The target was a BON domain-containing protein from Sinorhizobium, and the sequence used may be a single domain of it. BON domains are small folds found in many bacterial envelope proteins, where they are often linked to membrane binding. All structures and outcomes described here came from a structure prediction model; nothing was tested in an assay.

Target sequence: MSDTSNIFHVFPKKTKKRSEEPDIETAVTQALSSTGALDASYVFVTADGAEVTLAGWVHTRREIATAIDIACSVSGVRAVRNELSLD

Starting binder, a 64-residue minibinder: SEYMQRMYREEILRAAMSGDLVLVMRVAHPMNRRNQLESMERIAQESPDKTIRKIAAKFAAKVA

The two are predicted to dock like this:
């Protein structure tokens, strides 16, 4: 049937981007690292266009949800592919 | 044990060739991540899947 259960789409928002903003991959990585809501030490981020893939390990299912929410909130991200596993 | 580590390394390479990133990362986790550096460097160069190559490179850089 559908194989998209691990893909989370971002509804259109304002698309303003400053010329000094980091690329999407770096911006998501920084957002995940700066949060106090998860241990991002072994979260690896890659982007293909506006689709971001999160891979690696976190400690809880709540941390997975948090990582997805944070990645979805980053400007320019249109989809988040969740490939995280529990540690 | 060195035998178990070699078995896991071979299993990770096989998973990487399948194109299944979740499987690659899951089978890597039970092993010491430092022992996986060589495997991840090889996967970063050889996997047919672009996403797997990029993630393996980031993993290798982290544990190097």
């Amino acid at each position: 049937m559908s194989d998209t259960s691990n893909i989370f789409h971002v509804f259109p928002k304002k698309t303003k981007k400053r010329s000094e903003e980091p690329d999407i991959e770096t911006a998501v990585t920084q957002a995940l690292s700066s949060t106090g809501a998860l241990d991002a030490s072994y979260v690896f981020v890659t982007a293909d266009g506006a689709e971001v893939t999160l891979a690696g390990w976190v400690h809880t299912r709540r941390e997975i949800a948090t990582a997805i929410d944070i990645a979805c909130s980053v400007s320019g991200v249109r989809a988040v592919r969740n490939e995280l596993s529990l540690d | 044990s060195e035998y178990m580590q070699r078995m896991y390394r071979e299993e990770i390479l096989r998973a990487a060739m399948s194109g299944d990133l979740v499987l690659v990362m899951r089978v890597a986790h039970p092993m010491n991540r430092r022992n996986q550096l060589e495997s991840m460097e090889r996967i970063a160069q050889e996997s047919p899947d672009k996403t797997i190559r990029k993630i393996a490179a980031k993993f290798a850089a982290k544990v190097a």

The site lay mostly on the target's strands, where Phe44, Val45, Thr46 and Ala47 sat near Thr53 and Ala55. Loops bordered it: Ser41 and Tyr42 on one side, Gly56 and Trp57 on another, and the stretch from Glu83 to Asp87. Glu25, on a helix, added a negative charge. The surface was therefore largely nonpolar and aromatic, with acidic groups at its margins.

The starting binder covered this site with two helices. From helix 2, Leu21 lay against Ala55 and Glu83, Met25 against Phe44 and Trp57, and Ala28 and His29 against Trp57. From helix 4, Thr51, Lys54, Ile55, Lys58, Phe59 and Lys62 faced the strands and the Tyr42 loop. Arg33, on helix 3, touched Tyr42.

The first mutant carried two neighboring replacements on helix 4, Lys54Phe and Ile55Met. It showed a large predicted loss against the starting design, which remained the parent. Lys54 had paired with Glu25 and hydrogen-bonded to Thr46 and to the backbone of Ala47; Phe54 held no steady contact with the target. Ile55 had covered Phe44, Thr46 and Ala55, whereas Met55 kept only Phe44. The binder also shifted in its modelled pose, and Leu21, Thr51 and Lys58 each lost a contact. A likely reason is that phenylalanine could not replace lysine's charge and hydrogen bonds, though the mutant did not separate the two replacements.

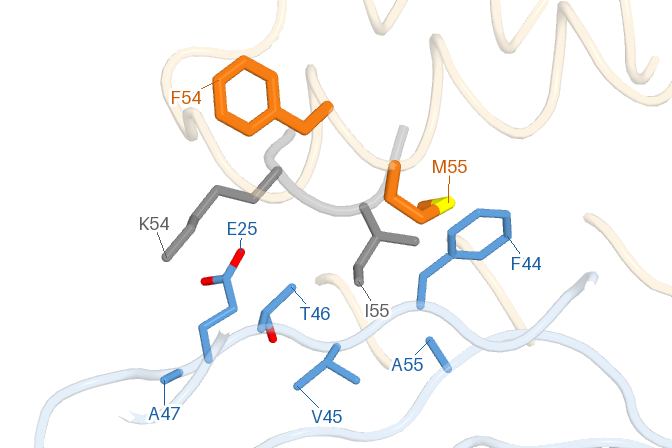
Lys54Phe and Ile55Met near target residues Glu25, Phe44, Val45, Thr46, Ala47 and Ala55, with the old side chains in gray, the new ones in orange and the target in blue. Here and below, any dashes link polar atoms that lie close in one sampled model; the text counts only contacts that most of the models share.

The next mutant combined Asn32Asp, in a loop, with Lys62His, near the end of helix 4. A large predicted gain followed, and both replacements were carried into a new parent. Residue 32 had no steady contact with the target before or after. His62 kept every contact of Lys62: a side-chain hydrogen bond to the backbone of Ser41, and packing against Tyr42 and Phe44. The contact pattern thus did not explain the gain. Histidine's aromatic ring may have suited the two target rings better than a flexible lysine chain, but a share from Asp32 could not be ruled out.

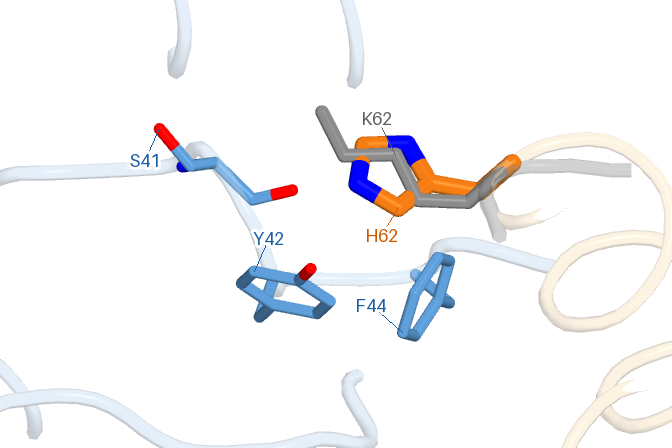
Lys62His beside target residues Ser41, Tyr42 and Phe44.

Leu21Tyr on helix 2 was then paired with Phe59Tyr on helix 4. For this mutant the model gave a large predicted loss, so the parent stayed. Leu21 had rested on Ala55 and Glu83, while Tyr21 found no steady partner. Tyr59 still lay against Phe44 and Trp57, as Phe59 had. Contacts made by His29, Lys54 and Ile55 were also lost. The bulkier, more polar tyrosine may have fitted poorly at position 21, although the added hydroxyl at position 59 could have contributed too.

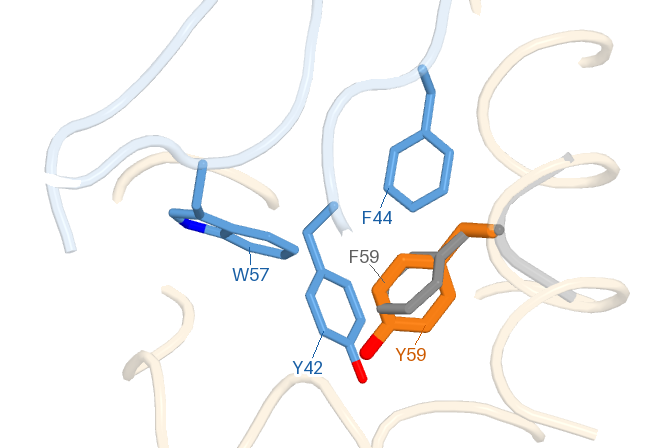
Phe59Tyr beside target residues Tyr42, Phe44 and Trp57.

Another double mutant held Val22Lys and Ile55Leu. It came out with a predicted loss, smaller than the previous one, and was not kept. Val22 had touched Glu83; Lys22 did so too and added a hydrogen bond to the backbone of Asn82. Leu55 retained Phe44, Thr46 and Ala55 and gained Val45. Phe59 picked up Tyr42, while Met25 let go of Phe44. With more contacts made than lost, the contacts did not account for the result, nor did they show which replacement was responsible.

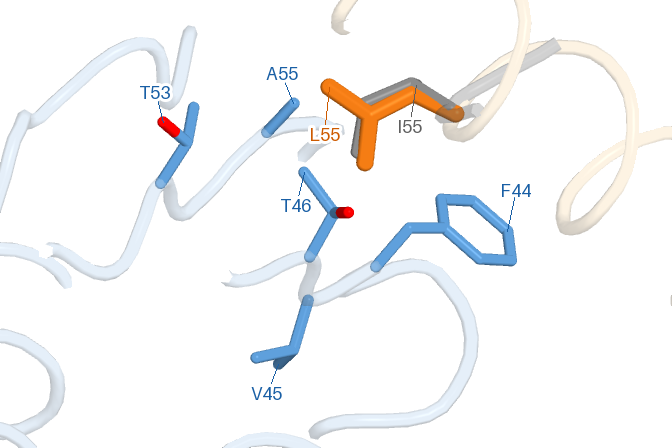
Ile55Leu beside target residues Phe44, Val45, Thr46, Thr53 and Ala55.

Ile55Met returned, this time with Phe59Asp, one helical step along. The outcome was a large predicted loss, and the parent was unchanged. In the parent, Ile55 covered Phe44, Thr46 and Ala55, and Phe59 lay against Phe44 and Trp57. The model gave no trustworthy placement for the mutant, so its new contacts could not be read. A charged aspartate would be expected to sit badly among the target's aromatic rings, but Met55 may have shared in the loss.

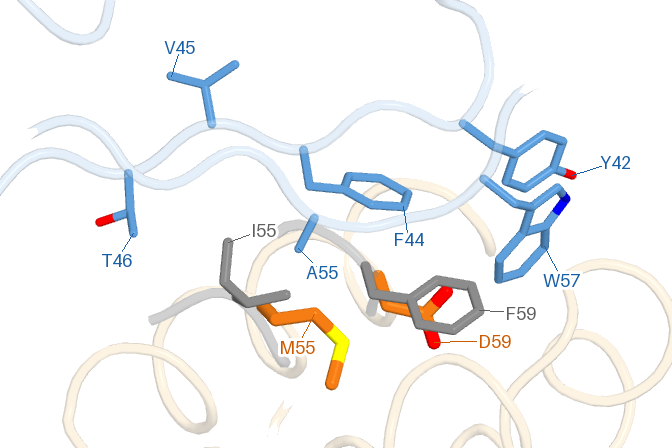
Ile55Met and Phe59Asp, laid onto the parent's pose, near target residues Tyr42, Phe44, Val45, Thr46, Ala55 and Trp57.

Position 59 changed again in a mutant with Val22Leu and Phe59Trp. Here too there was a large predicted loss, and neither replacement was carried forward. Leu22 touched Glu83 just as Val22 had. Trp59 kept Phe44 and Trp57 and added Tyr42. Around them, Met25 exchanged Phe44 for Ala55 and made a backbone hydrogen bond to Trp57, and Arg33 reached Tyr42. These contacts looked at least as full as the parent's, so they did not explain the loss; tryptophan's extra size may have been hard to accommodate.

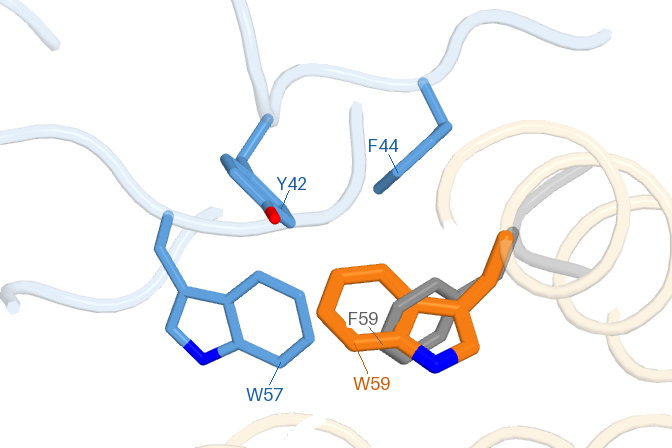
Phe59Trp beside target residues Tyr42, Phe44 and Trp57.

Phe59Glu was made as a lone replacement. It brought a large predicted loss, and the parent stood. Phe59 had packed against Phe44 and Trp57, while the mutant had no reliable modelled pose from which to read Glu59's surroundings. Because nothing else had changed, the loss belonged to this replacement. The simplest inference is that a negative charge was a poor substitute for a nonpolar ring between aromatic residues.

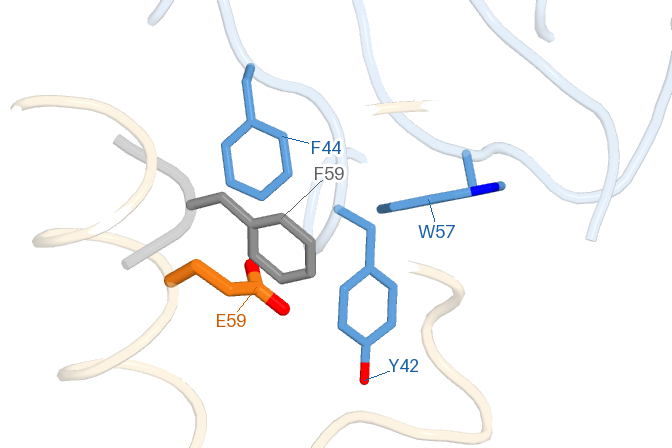
Phe59Glu beside target residues Tyr42, Phe44 and Trp57.

Lys58Tyr, also alone, lay one residue earlier on helix 4. The prediction was again a large loss, and Lys58 was retained. In the parent, Lys58 paired with Glu25 through opposite charges, and its chain ran along Phe44, Val45 and Thr46. No dependable pose was obtained for Tyr58. Tyrosine carries no positive charge to answer Glu25, which probably mattered here.

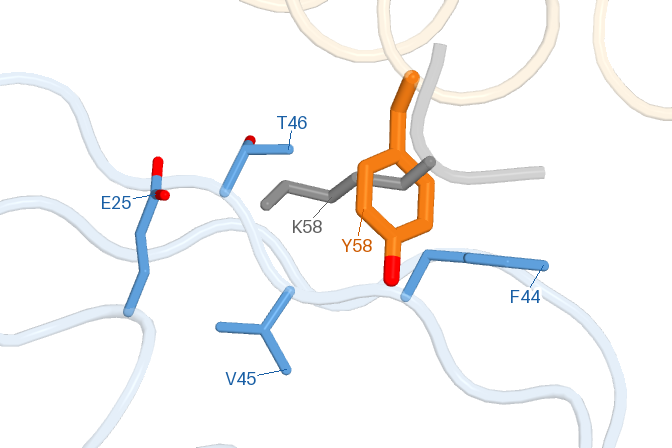
Lys58Tyr beside target residues Glu25, Phe44, Val45 and Thr46.

On helix 2, the single replacement Leu21Gln was tried. This mutant suffered a large predicted loss, leaving the parent as it was. Leu21 had packed against Ala55 and the chain of Glu83; for Gln21 the model offered no convincing arrangement. Glutamine is similar in length but polar, so it was probably a weaker match for the nonpolar contact with Ala55.

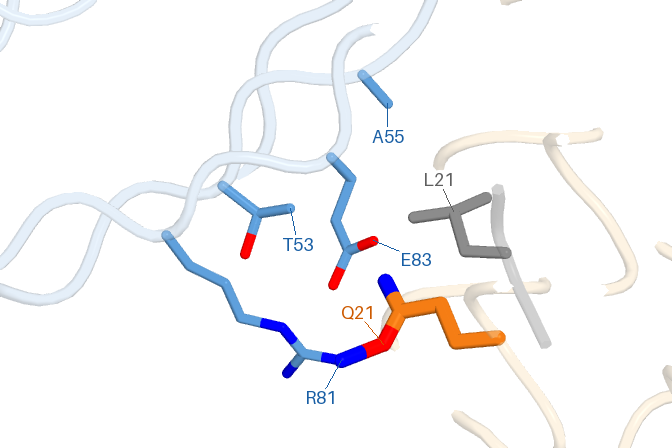
Leu21Gln near target residues Thr53, Ala55, Arg81 and Glu83.

A further mutant joined Met25Leu on helix 2 to Lys58His on helix 4. It gave a predicted loss, and the parent was kept. Met25 had spanned Phe44, Gly56 and Trp57, whereas Leu25 touched only Ala55. Lys58's salt bridge to Glu25 gave way to a hydrogen bond from His58, which also bonded to the backbone of Val45 and stayed near Phe44 but no longer packed against Val45 or Thr46. The weaker charge of histidine, together with the reduced reach of Leu25, could explain the loss, but the two effects were not separated.

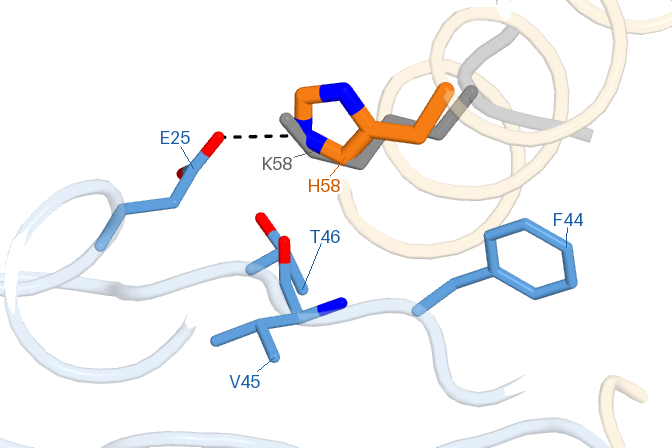
Lys58His beside target residues Glu25, Phe44, Val45 and Thr46.

Two histidines came in together as Val22His and Ile55His. The mutant showed a large predicted loss and was dropped. His22 made hydrogen bonds with Glu83 through both its backbone and its side chain, and also touched Ser85. His55 kept the three contacts of Ile55, added Val45 and Thr53, and hydrogen-bonded to Thr46. Elsewhere, His29 lost Trp57 and Lys54 lost its bond to Thr46. The gains in contact did not match the outcome; one possibility is that burying polar histidine cost more than its new bonds returned.

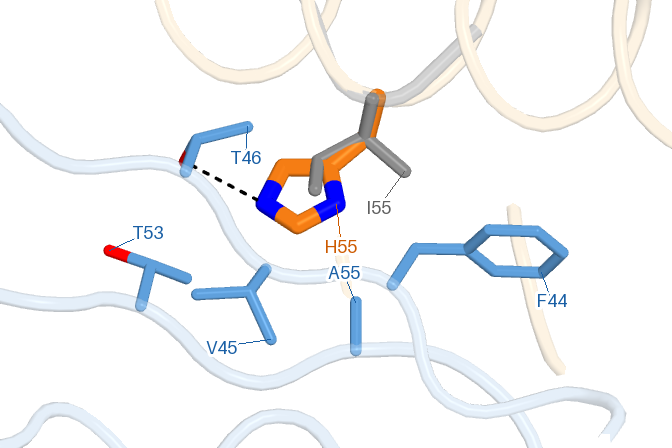
Ile55His beside target residues Phe44, Val45, Thr46, Thr53 and Ala55.

Tyr3Glu on helix 1 and Arg34Ala on helix 3 formed the next pair. There was a predicted gain, and both replacements entered the parent. Neither position had a steady contact with the target, before or after. The interface contacts therefore offered no explanation, and the gain could not be assigned to either replacement.

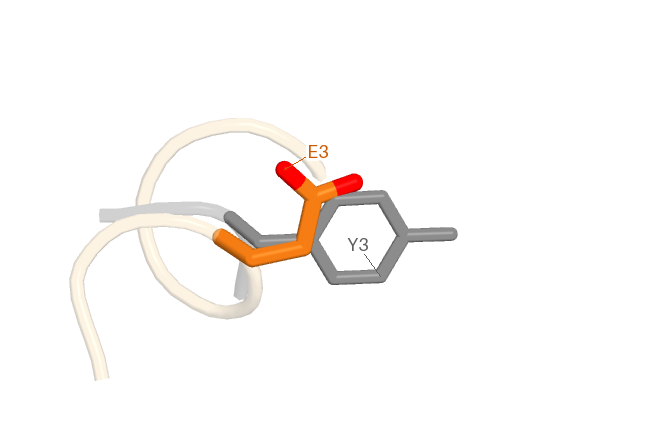
Tyr3Glu on the binder, with no target residue close enough to be drawn.

With that parent, Ile55Tyr and Lys58Ile were introduced together. The result was a large predicted loss, and the parent held its place. Ile55 had filled the space by Phe44, Thr46 and Ala55, while Lys58 had paired with Glu25 and touched Val45 and Thr46. The mutant had no pose firm enough to describe. Isoleucine at position 58 removed the charge facing Glu25, a plausible cause, although the bulkier Tyr55 may have done harm as well.

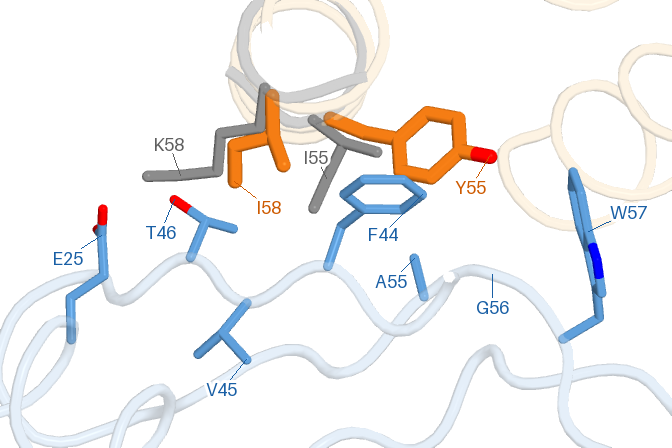
Ile55Tyr and Lys58Ile, laid onto the parent's pose, near target residues Glu25, Phe44, Val45, Thr46, Ala55, Gly56 and Trp57.

His29Leu, near the end of helix 2, was tested by itself. It produced a predicted gain, and Leu29 joined the parent. His29 had hydrogen-bonded to Trp57 and Asp87 and packed against both; Leu29 gave up the bonds but kept the packing. Met25 gained a backbone hydrogen bond to Trp57 while losing Phe44, Ala28 now touched Trp57, and Phe59 reached Tyr42. A nonpolar side chain probably suited the broad face of Trp57 better than the polar histidine did.

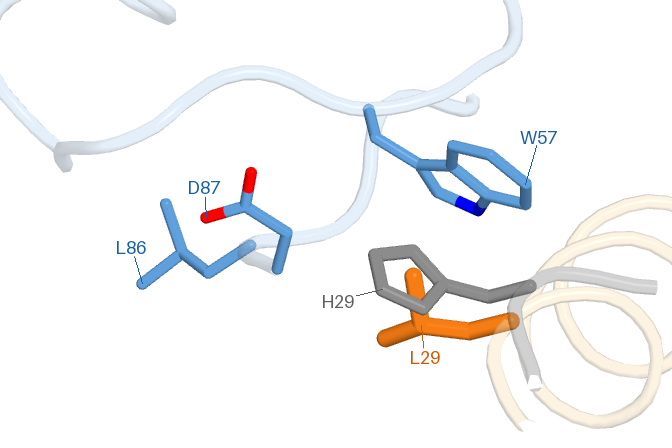
His29Leu beside target residues Trp57, Leu86 and Asp87.

Phe59Ser was a single replacement in this updated parent. A large predicted loss resulted, and Phe59 remained. The phenylalanine had touched Tyr42, Phe44 and Trp57; the serine reached only Phe44. Met25 regained its contact with Phe44, but that did not make up the difference. Serine is small and polar, so it likely left much of the aromatic surface uncovered.

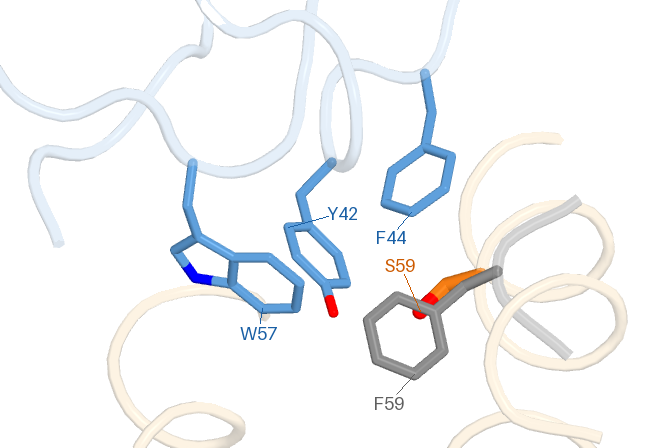
Phe59Ser beside target residues Tyr42, Phe44 and Trp57.

Lys54Glu reversed a charge on helix 4. The model saw practically no predicted gain or loss, and the parent was left with its lysine. Lys54 had packed against Thr46, and Glu54 hydrogen-bonded to that same residue. One polar contact with Thr46 seems to have stood in for the other, which suggests that a positive charge was not essential here in this parent.

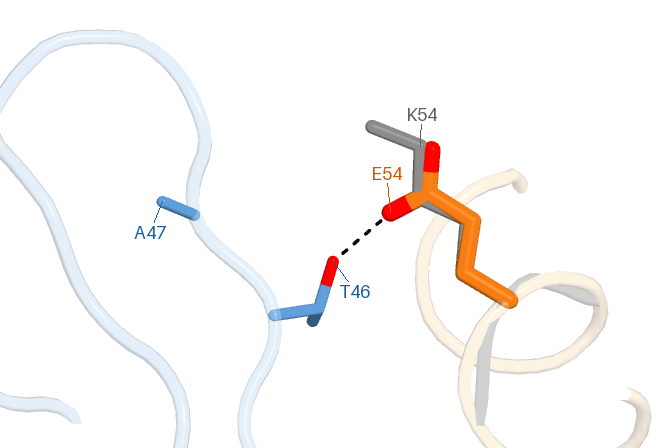
Lys54Glu beside target residues Thr46 and Ala47.

Gln36Tyr on helix 3 was combined with Phe59Leu on helix 4. The pair brought a large predicted loss, and neither was adopted. Gln36 had only grazed Trp57, while Tyr36 packed against it. Leu59 kept Phe44 and Trp57 but lost Tyr42, and His62 lost its hydrogen bond to the backbone of Ser41. Leucine is nonpolar but lacks an aromatic ring, which may have been what position 59 missed; the effect of Tyr36 remained unresolved.

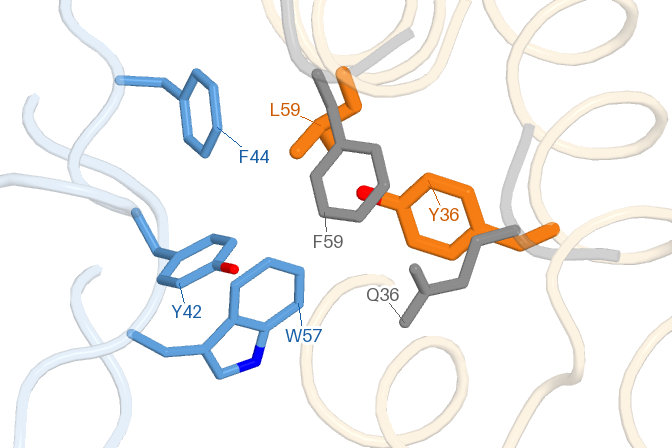
Gln36Tyr and Phe59Leu near target residues Tyr42, Phe44 and Trp57.

The best design overall was the parent that came out of the His29Leu mutant. It carried Tyr3Glu, His29Leu, Asn32Asp, Arg34Ala and Lys62His, and together these gave a large predicted gain over the starting binder.

Final binder sequence: SEEMQRMYREEILRAAMSGDLVLVMRVALPMDRANQLESMERIAQESPDKTIRKIAAKFAAHVA

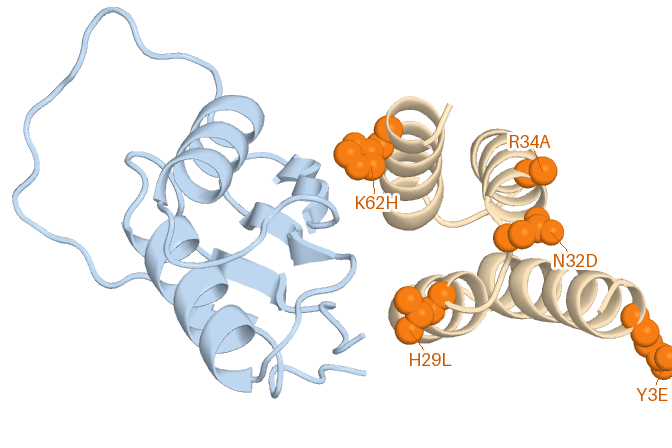
The whole final complex, with the target in pale blue, the binder in pale orange and the side chains that differ from the start shown as orange spheres.

The predictions favored a binder that laid a nonpolar, partly aromatic face over the target's strands and Trp57, with a positive charge placed for Glu25. Position 59 was the clearest case. Phenylalanine sat by Tyr42, Phe44 and Trp57, and all six alternatives accompanied large losses; glutamate and serine did so alone, while aspartate, tyrosine, tryptophan and leucine came with other replacements. At position 58, lysine was favored opposite Glu25: tyrosine alone brought a large loss, and histidine and isoleucine also lost ground in pairs.

Position 21 called for a nonpolar side chain of leucine's size against Ala55, since glutamine alone was costly and tyrosine fell in a pair. Isoleucine at position 55 was never bettered, but methionine, leucine, histidine and tyrosine were each tried only alongside another replacement, so the preference is less certain. The same caution applies to methionine at position 25 and valine at position 22. At position 29, leucine was favored over histidine beside Trp57.

Near Tyr42 and Phe44, histidine at position 62 was part of a large gain, though Asp32 arrived with it. Position 54 accepted lysine or glutamate near Thr46, while phenylalanine there was seen only in a losing pair. The predictions advised most strongly against polar or charged groups at position 59 and against giving up the lysine at position 58. They also showed that a longer list of contacts did not guarantee a better design.